Researcher: The target is the head decoration protein from an unclassified Anaerocolumna, possibly just one domain of it.

Target sequence: MAEVLFHKESEFTPDSLIVSTKIGLITKGAKLAPKQGILKRGSLIGKAADSLYYLTGTKVSDVPTGVTGVLTDDTDTGEATATDPVVTTQYITGDFNRDALYVHETVNLEDYEDELRKLGIFMQNTIN

Starting minibinder: SDLEVLSEQEVEELYLQYRQNGITLEDVIRSFENLLRLFEEEPEEFDPEIYRQQRAQKERFRRFRRRIRQQ

Predicted structure:
């Protein structure tokens, strides 16, 4: 099965997340836990102990969820009554605009930079 | 199709860009090692062509590292 590629000839769109495709954008599946609302493209996500994916920083059994990748698409995981996980994809490598990345409101994006670098996710400034 | 394995010039350009953002050549090489390990642990998650491509890409950065260390 071929991977879903998000880089196309129309990449000149106002999509501010991807800075460069030189290193390559590699994706992997992710099964998001329900009840997280709409998670934006560019949200950092990670796998919790229950094997489901959460917005990075979300506490699962009192443990803040780490990071494994960057959510590729806006994904509606539902509200408090949702029961079903949602299958989506995450970039596990790439060069990203740090101003387009999101984490849970209780944590700071900058605290994940070293971990992201080890994964091959490189946050970059978009200033001139 | 064309391989996404960078030329020597492209590797140098990316290295200089990364350096300006505080990203070291060791960070880059380590990230390729991590990706290859993930593939080896879960080969059904990735296209084998991606594995081959990323392994070749890691070697391009390692070759570049040897070259600049000799200067």
């Amino acid at each position: 099965m071929a991977e879903v590629l998000f880089h196309k000839e129309s990449e000149f769109t106002p999509d501010s997340l991807i800075v460069s495709t030189k290193i390559g954008l590699i994706t992997k599946g992710a099964k998001l836990a329900p009840k997280q609302g709409i998670l934006k493209r560019g949200s950092l996500i990670g796998k919790a102990a229950d094997s489901l994916y959460y917005l990075t920083g979300t506490k699962v059994s009192d443990v803040p969820t780490g990071v494994t990748g960057v959510l590729t698409d806006d994904t509606d995981t539902g509200e408090a009554t949702a029961t079903d996980p949602v299958v989506t994809t995450q970039y596990i490598t790439g060069d990203f605009n740090r101003d387009a990345l999101y984490v849970h409101e209780t944590v700071n994006l900058e605290d994940y930079e070293d971990e992201l670098r080890k994964l091959g996710i490189f946050m970059q400034n978009t200033i001139n | 199709s064309d391989l996404e394995v960078l030329s020597e010039q492209e590797v140098e350009e990316l290295y200089l860009q990364y350096r300006q953002n505080g990203i070291t050549l060791e960070d880059v090489i380590r990230s390729f090692e991590n990706l290859l390990r993930l593939f080896e642990e879960e080969p059904e998650e990735f296209d084998p062509e991606i594995y081959r491509q990323q392994r070749a890409q890691k070697e391009r950065f390692r070759r570049f590292r040897r070259r600049i260390r000799q200067q």

Modeller: Every structure and binding effect discussed here is a computed prediction, not a measurement.

Researcher: What does Leu6Tyr do, in the binder's opening loop?

Modeller: It is predicted to diminish binding sharply. Leu6 rests against target Lys22, while tyrosine also reaches target Ile23 and hydrogen-bonds to the backbone there. Elsewhere, contacts rearrange: binder Phe32 loses target Ile23, and binder Ile23 loses target Arg117. The larger ring may gain its contacts at the expense of the surrounding fit. The starting design remains the reference.

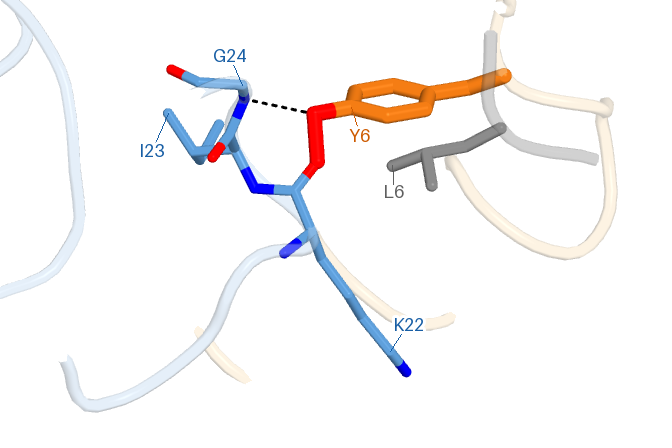
Leu6Tyr beside target Lys22, Ile23 and Gly24, with the old side chain gray, the new one orange and target residues blue. Here and below, any dashes link polar atoms that lie close in one sampled model; the discussion ignores those that don't recur across predictions.

Researcher: And Phe61Tyr, in helix 3?

Modeller: The modelled interface deteriorates. Phe61 lies against target Ile23, which tyrosine only grazes. The added hydroxyl probably suits this hydrophobic contact poorly, so phenylalanine stays.

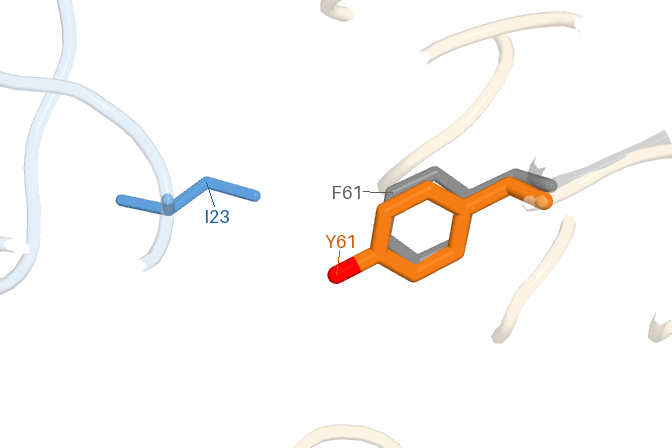
Phe61Tyr near target Ile23.

Researcher: What about Glu13Asn in helix 1, with Ile23Leu in the following loop?

Modeller: This is expected to be a much weaker binder, with no reliable placement on the target. Asparagine cannot keep Glu13's salt bridge to target Lys22. Leucine branches differently from binder Ile23 and may fit less well against target Arg117 and Phe122. Either could be responsible.

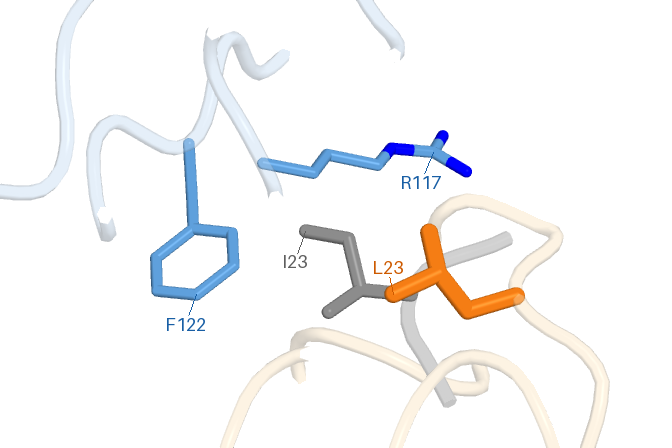
Ile23Leu, overlaid on the earlier pose, with target Arg117 and Phe122.

Researcher: How does the round with Glu4Pro, Leu14Glu, Asn21His and Glu45Gly fare?

Modeller: Predicted binding falls steeply, and the binder's position becomes uncertain. In helix 1, Leu14 covers target Ile23, an unfavorable neighbor for a charge. Asn21 meets target Gln124 and makes a backbone hydrogen bond with Arg117, an arrangement histidine might disturb. The two loop glutamates had little or no contact, though no substitution is isolated.

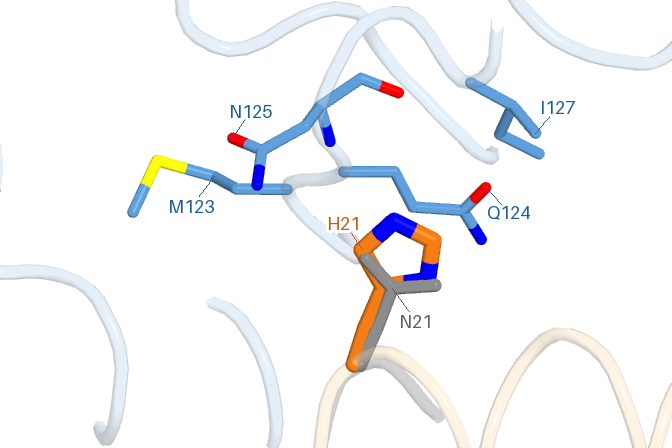
Asn21His near target Met123, Gln124 and Asn125.

Researcher: Suppose the binder takes Leu6Gln and Asn21Gln.

Modeller: The pair is predicted to diminish binding. Gln6 lets go of target Lys22. Gln21 still touches target Gln124 but loses the backbone hydrogen bond with Arg117, and the binder shifts. Polarity at position 6 or extra length at 21 could explain it. The reference is unchanged.

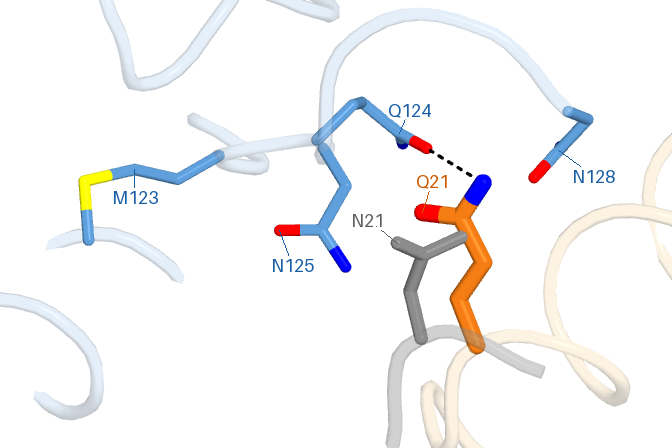
Asn21Gln near target Met123, Gln124 and Asn125.

Researcher: What comes of Glu12Leu, Gln17Tyr, Ser31Gly and Glu42Asn?

Modeller: Predicted binding is about the same, so none is kept. In helix 1, position 12 stays clear of the target, while Tyr17 trades a hydrogen bond with target Gln124 for packing against it. Gly31, in helix 2, skims the target much as serine did. Loop residue 42 loses its salt bridge to target Lys28. These contacts may be dispensable, or gains and losses may cancel.

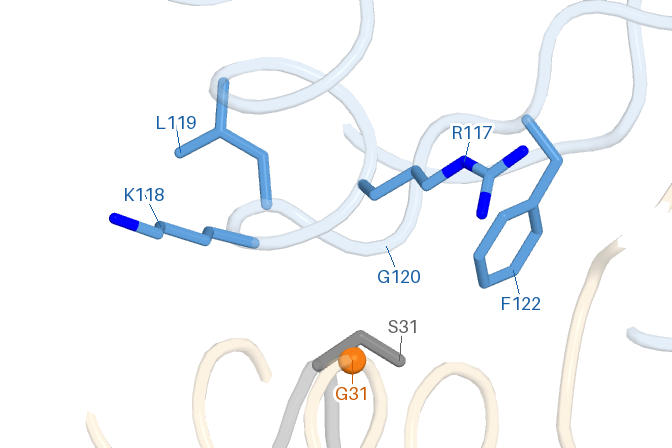
Ser31Gly facing target Arg117 to Gly120 and Phe122.

Researcher: And Leu3Tyr, Gln20Arg, Ser31Ala and Asp47Pro together?

Modeller: The modelled interface improves, and this becomes the reference. Positions 3, 20 and 47 have no lasting target contact before or after. Ala31 brushes the same surface as serine, target Arg117 to Gly120 and Phe122, while nearby binder Asn34 gains a hydrogen bond to the backbone of target Lys118. Alanine may steady helix 2 and Pro47 may stiffen its loop, but the credit belongs to the group.

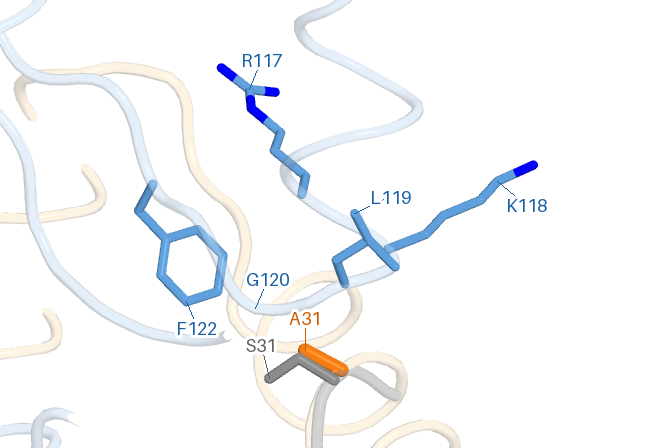
Ser31Ala facing target Arg117 to Gly120 and Phe122.

Researcher: What happens with Leu6Gln, Leu38Phe, Phe46Leu and Gln54Arg?

Modeller: A far weaker binder is expected, with no dependable bound arrangement. In the reference, loop residue Phe46 spans target Ile26, Lys28 and Ile92, and leucine offers less surface. Phe38 adds bulk in helix 2 beside that patch, and Arg54 puts a charge where helix 3 meets target Ile26. Leu6's contact with target Lys22 is also at risk, so the cause is unresolved.

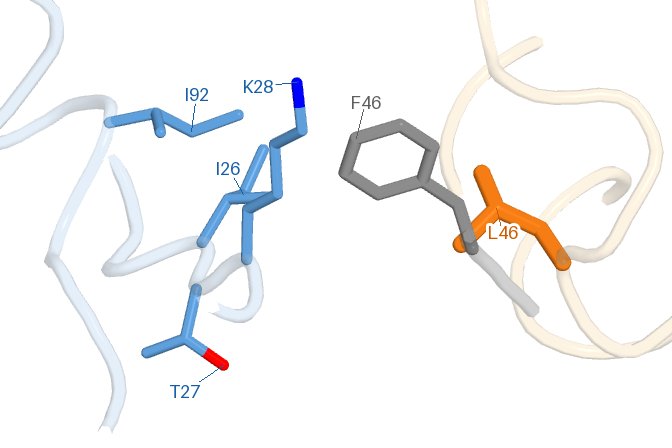
Phe46Leu, overlaid on the earlier pose, with target Ile26, Lys28 and Ile92.

Researcher: How about Asn21Glu with Ile23Glu, around the end of helix 1?

Modeller: The modelled interface deteriorates severely, leaving no trustworthy pose. Binder Asn21 had engaged target Arg117, Gln124 and the backbone of Asn125, while binder Ile23 lay against Arg117 and Phe122. Acids might seem suited to an arginine, but they probably cannot replace this close fit and are costly to bury.

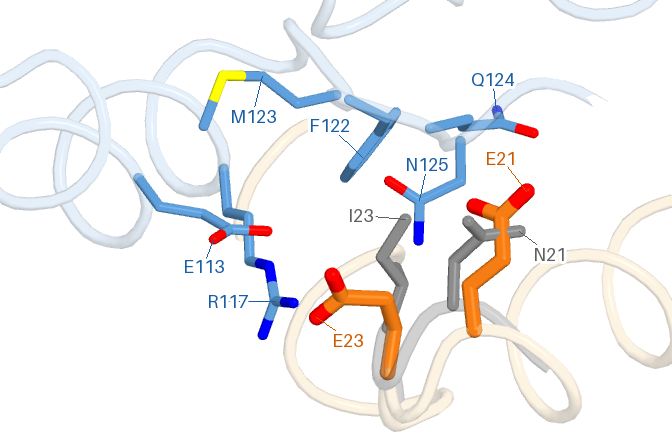
Asn21Glu and Ile23Glu, overlaid on the earlier pose, with target Arg117, Phe122, Gln124 and Asn125.

Researcher: What does Val28Met do in helix 2?

Modeller: It is predicted to diminish binding greatly. Valine lightly touches target Phe122, and methionine loses even that. Binder Gln17 loses its hydrogen bond to target Gln124, and Tyr18 and Asn21 stop packing there, although Asn21 gains a hydrogen bond. The longer side chain may disturb how helix 1 is presented. Valine stays.

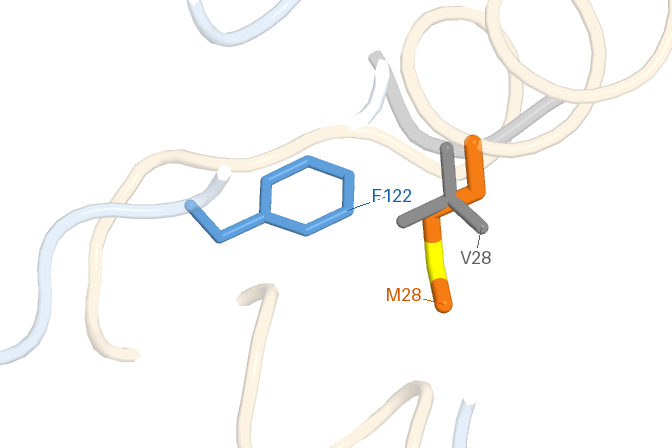
Val28Met near target Phe122.

Researcher: And Asn34Ser with Glu42Gln?

Modeller: Predicted binding holds level, and the reference stands. The shorter Ser34 loses the hydrogen bond to target Lys118's backbone. Gln42 replaces the salt bridge to target Lys28 with a hydrogen bond, again suggesting that a charge is optional there.

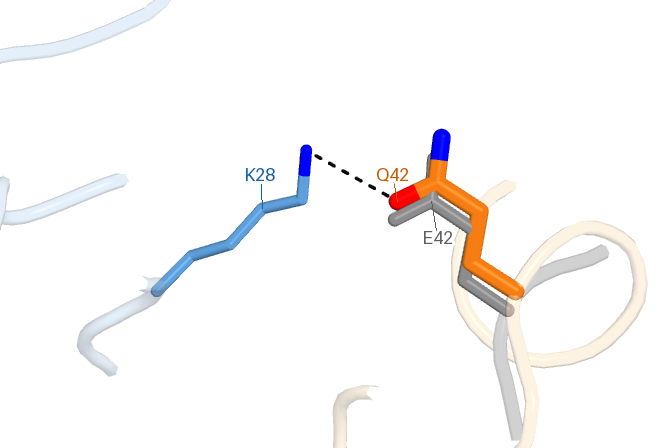
Glu42Gln beside target Lys28.

Researcher: What about Phe39Ile, in helix 2?

Modeller: This substitution is predicted to boost binding and joins the reference. Phe39 leaned on target Ile26, whereas isoleucine makes no persistent contact, and binder Asn34's hydrogen bond to target Lys118 disappears too. The contacts don't explain the gain. A smaller residue might let the binder's helices settle better.

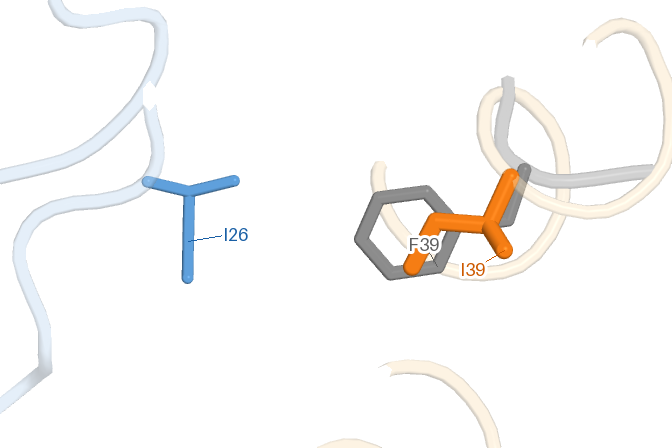
Phe39Ile near target Ile26.

Researcher: How do Asp2Asn and Arg30Leu fare?

Modeller: The result is expected to be a stronger binder, and both are carried forward. Position 2, in the opening loop, has no stable target contact either way. In helix 2, Leu30 grazes target Lys118, and Asn34 regains its hydrogen bond to that residue's backbone. Removing a positive charge near a lysine may help, but neither substitution appears alone.

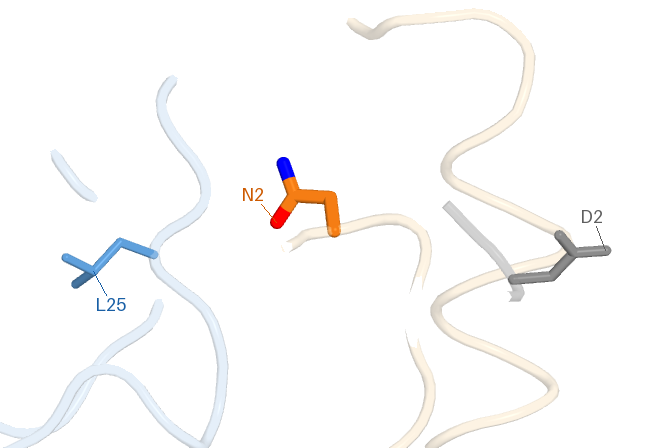
Asp2Asn near target Leu25, with the old binder overlaid on the new pose.

Researcher: And Ile50Leu, in helix 3?

Modeller: The modelled interface is essentially unchanged. Both side chains sit against target Ile26, so this hydrophobic contact seems to accept either shape. The reference keeps isoleucine.

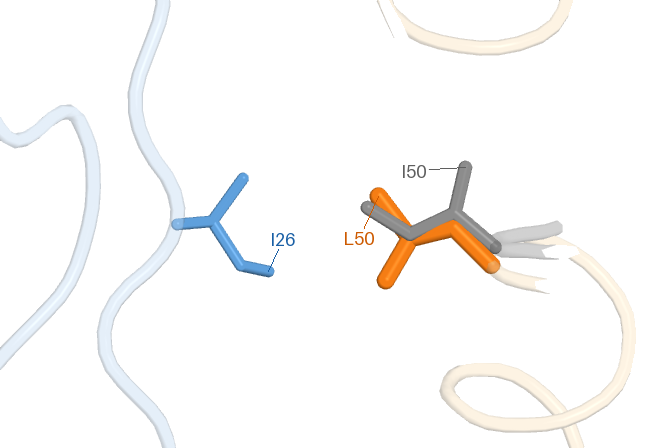
Ile50Leu against target Ile26.

Researcher: What follows from Leu6Ala, Ile23Arg, Leu30Phe and Glu45Val?

Modeller: Predicted binding drops heavily, and no convincing pose emerges. Alanine offers target Lys22 less surface than Leu6 does. Binder Arg23 would bring a positive charge against target Arg117 and Phe122, a plausible main cause. Positions 30 and 45 had only glancing contacts, but their substitutions cannot be excluded.

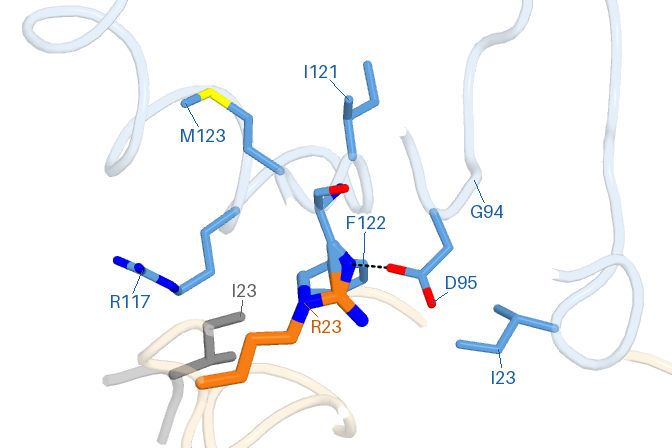
Ile23Arg among target Asp95, Arg117 and Phe122.

Researcher: And a round of Leu6Glu, Glu13Asp, Ile23Asp and Asn34Asp?

Modeller: A much weaker binder is expected, without a settled placement. Glu6 replaces a nonpolar contact with target Lys22, and the shorter Asp13 may not reach that lysine. Asp23 removes hydrophobic cover from target Phe122, and Asp34 lacks the amide that can donate a hydrogen bond to target Lys118's backbone. Their separate effects are unknown.

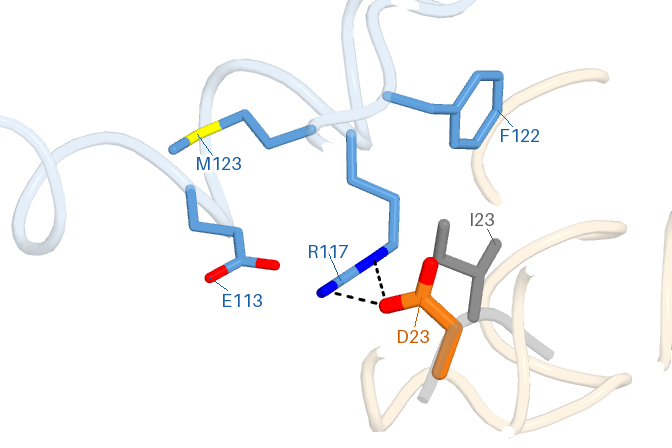
Ile23Asp near target Glu113, Arg117 and Phe122.

Researcher: Which design comes out best?

Modeller: The reference carrying Asp2Asn, Leu3Tyr, Gln20Arg, Arg30Leu, Ser31Ala, Phe39Ile and Asp47Pro. It is expected to be a far stronger binder than the start, and its interface is modelled with confidence.

Final sequence: SNYEVLSEQEVEELYLQYRRNGITLEDVILAFENLLRLIEEEPEEFPPEIYRQQRAQKERFRRFRRRIRQQ

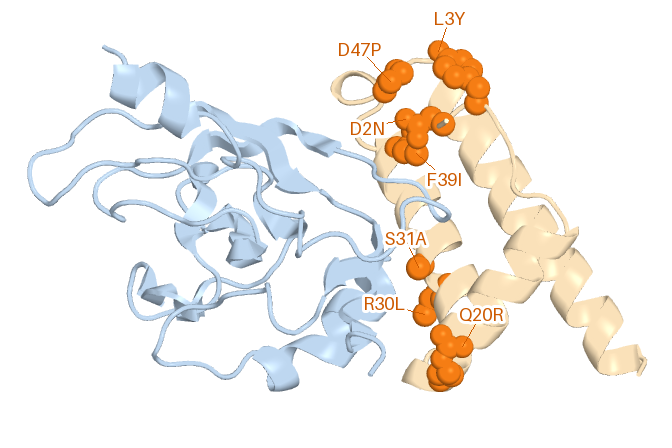
The final complex, with the target pale blue, the binder pale orange and side chains that differ from the start as orange spheres.

Researcher: So what does this target want from a binder?

Modeller: The predictions favor hydrophobic cover on three patches. Binder Leu14, Phe32 and Phe61 meet target Ile23. Binder Leu35, Phe46 and Ile50 gather around target Ile26, with Phe46 reaching Ile92. Binder Tyr18 and Ile23 cover target Phe122.

Polar contacts surround these. Binder Glu13 pairs with target Lys22, and Asp27 with Arg117. Binder Tyr18 hydrogen-bonds to target Asp95, and Gln17 to Gln124, while Asn21 and Gly22 make backbone hydrogen bonds with Arg117. Binder positions 17, 34, 42 and 50 appear to allow some variation.

The predicted gains come from the margins, in designs with alanine at 31, leucine at 30 and isoleucine at 39, though only the last is isolated. The predictions argue against tyrosine at 6 or 61 and methionine at 28. They also favor keeping binder Leu6, Asn21 and Ile23, and avoiding charge on the hydrophobic patches, although the evidence on 21, 23 and charge comes only from combined substitutions.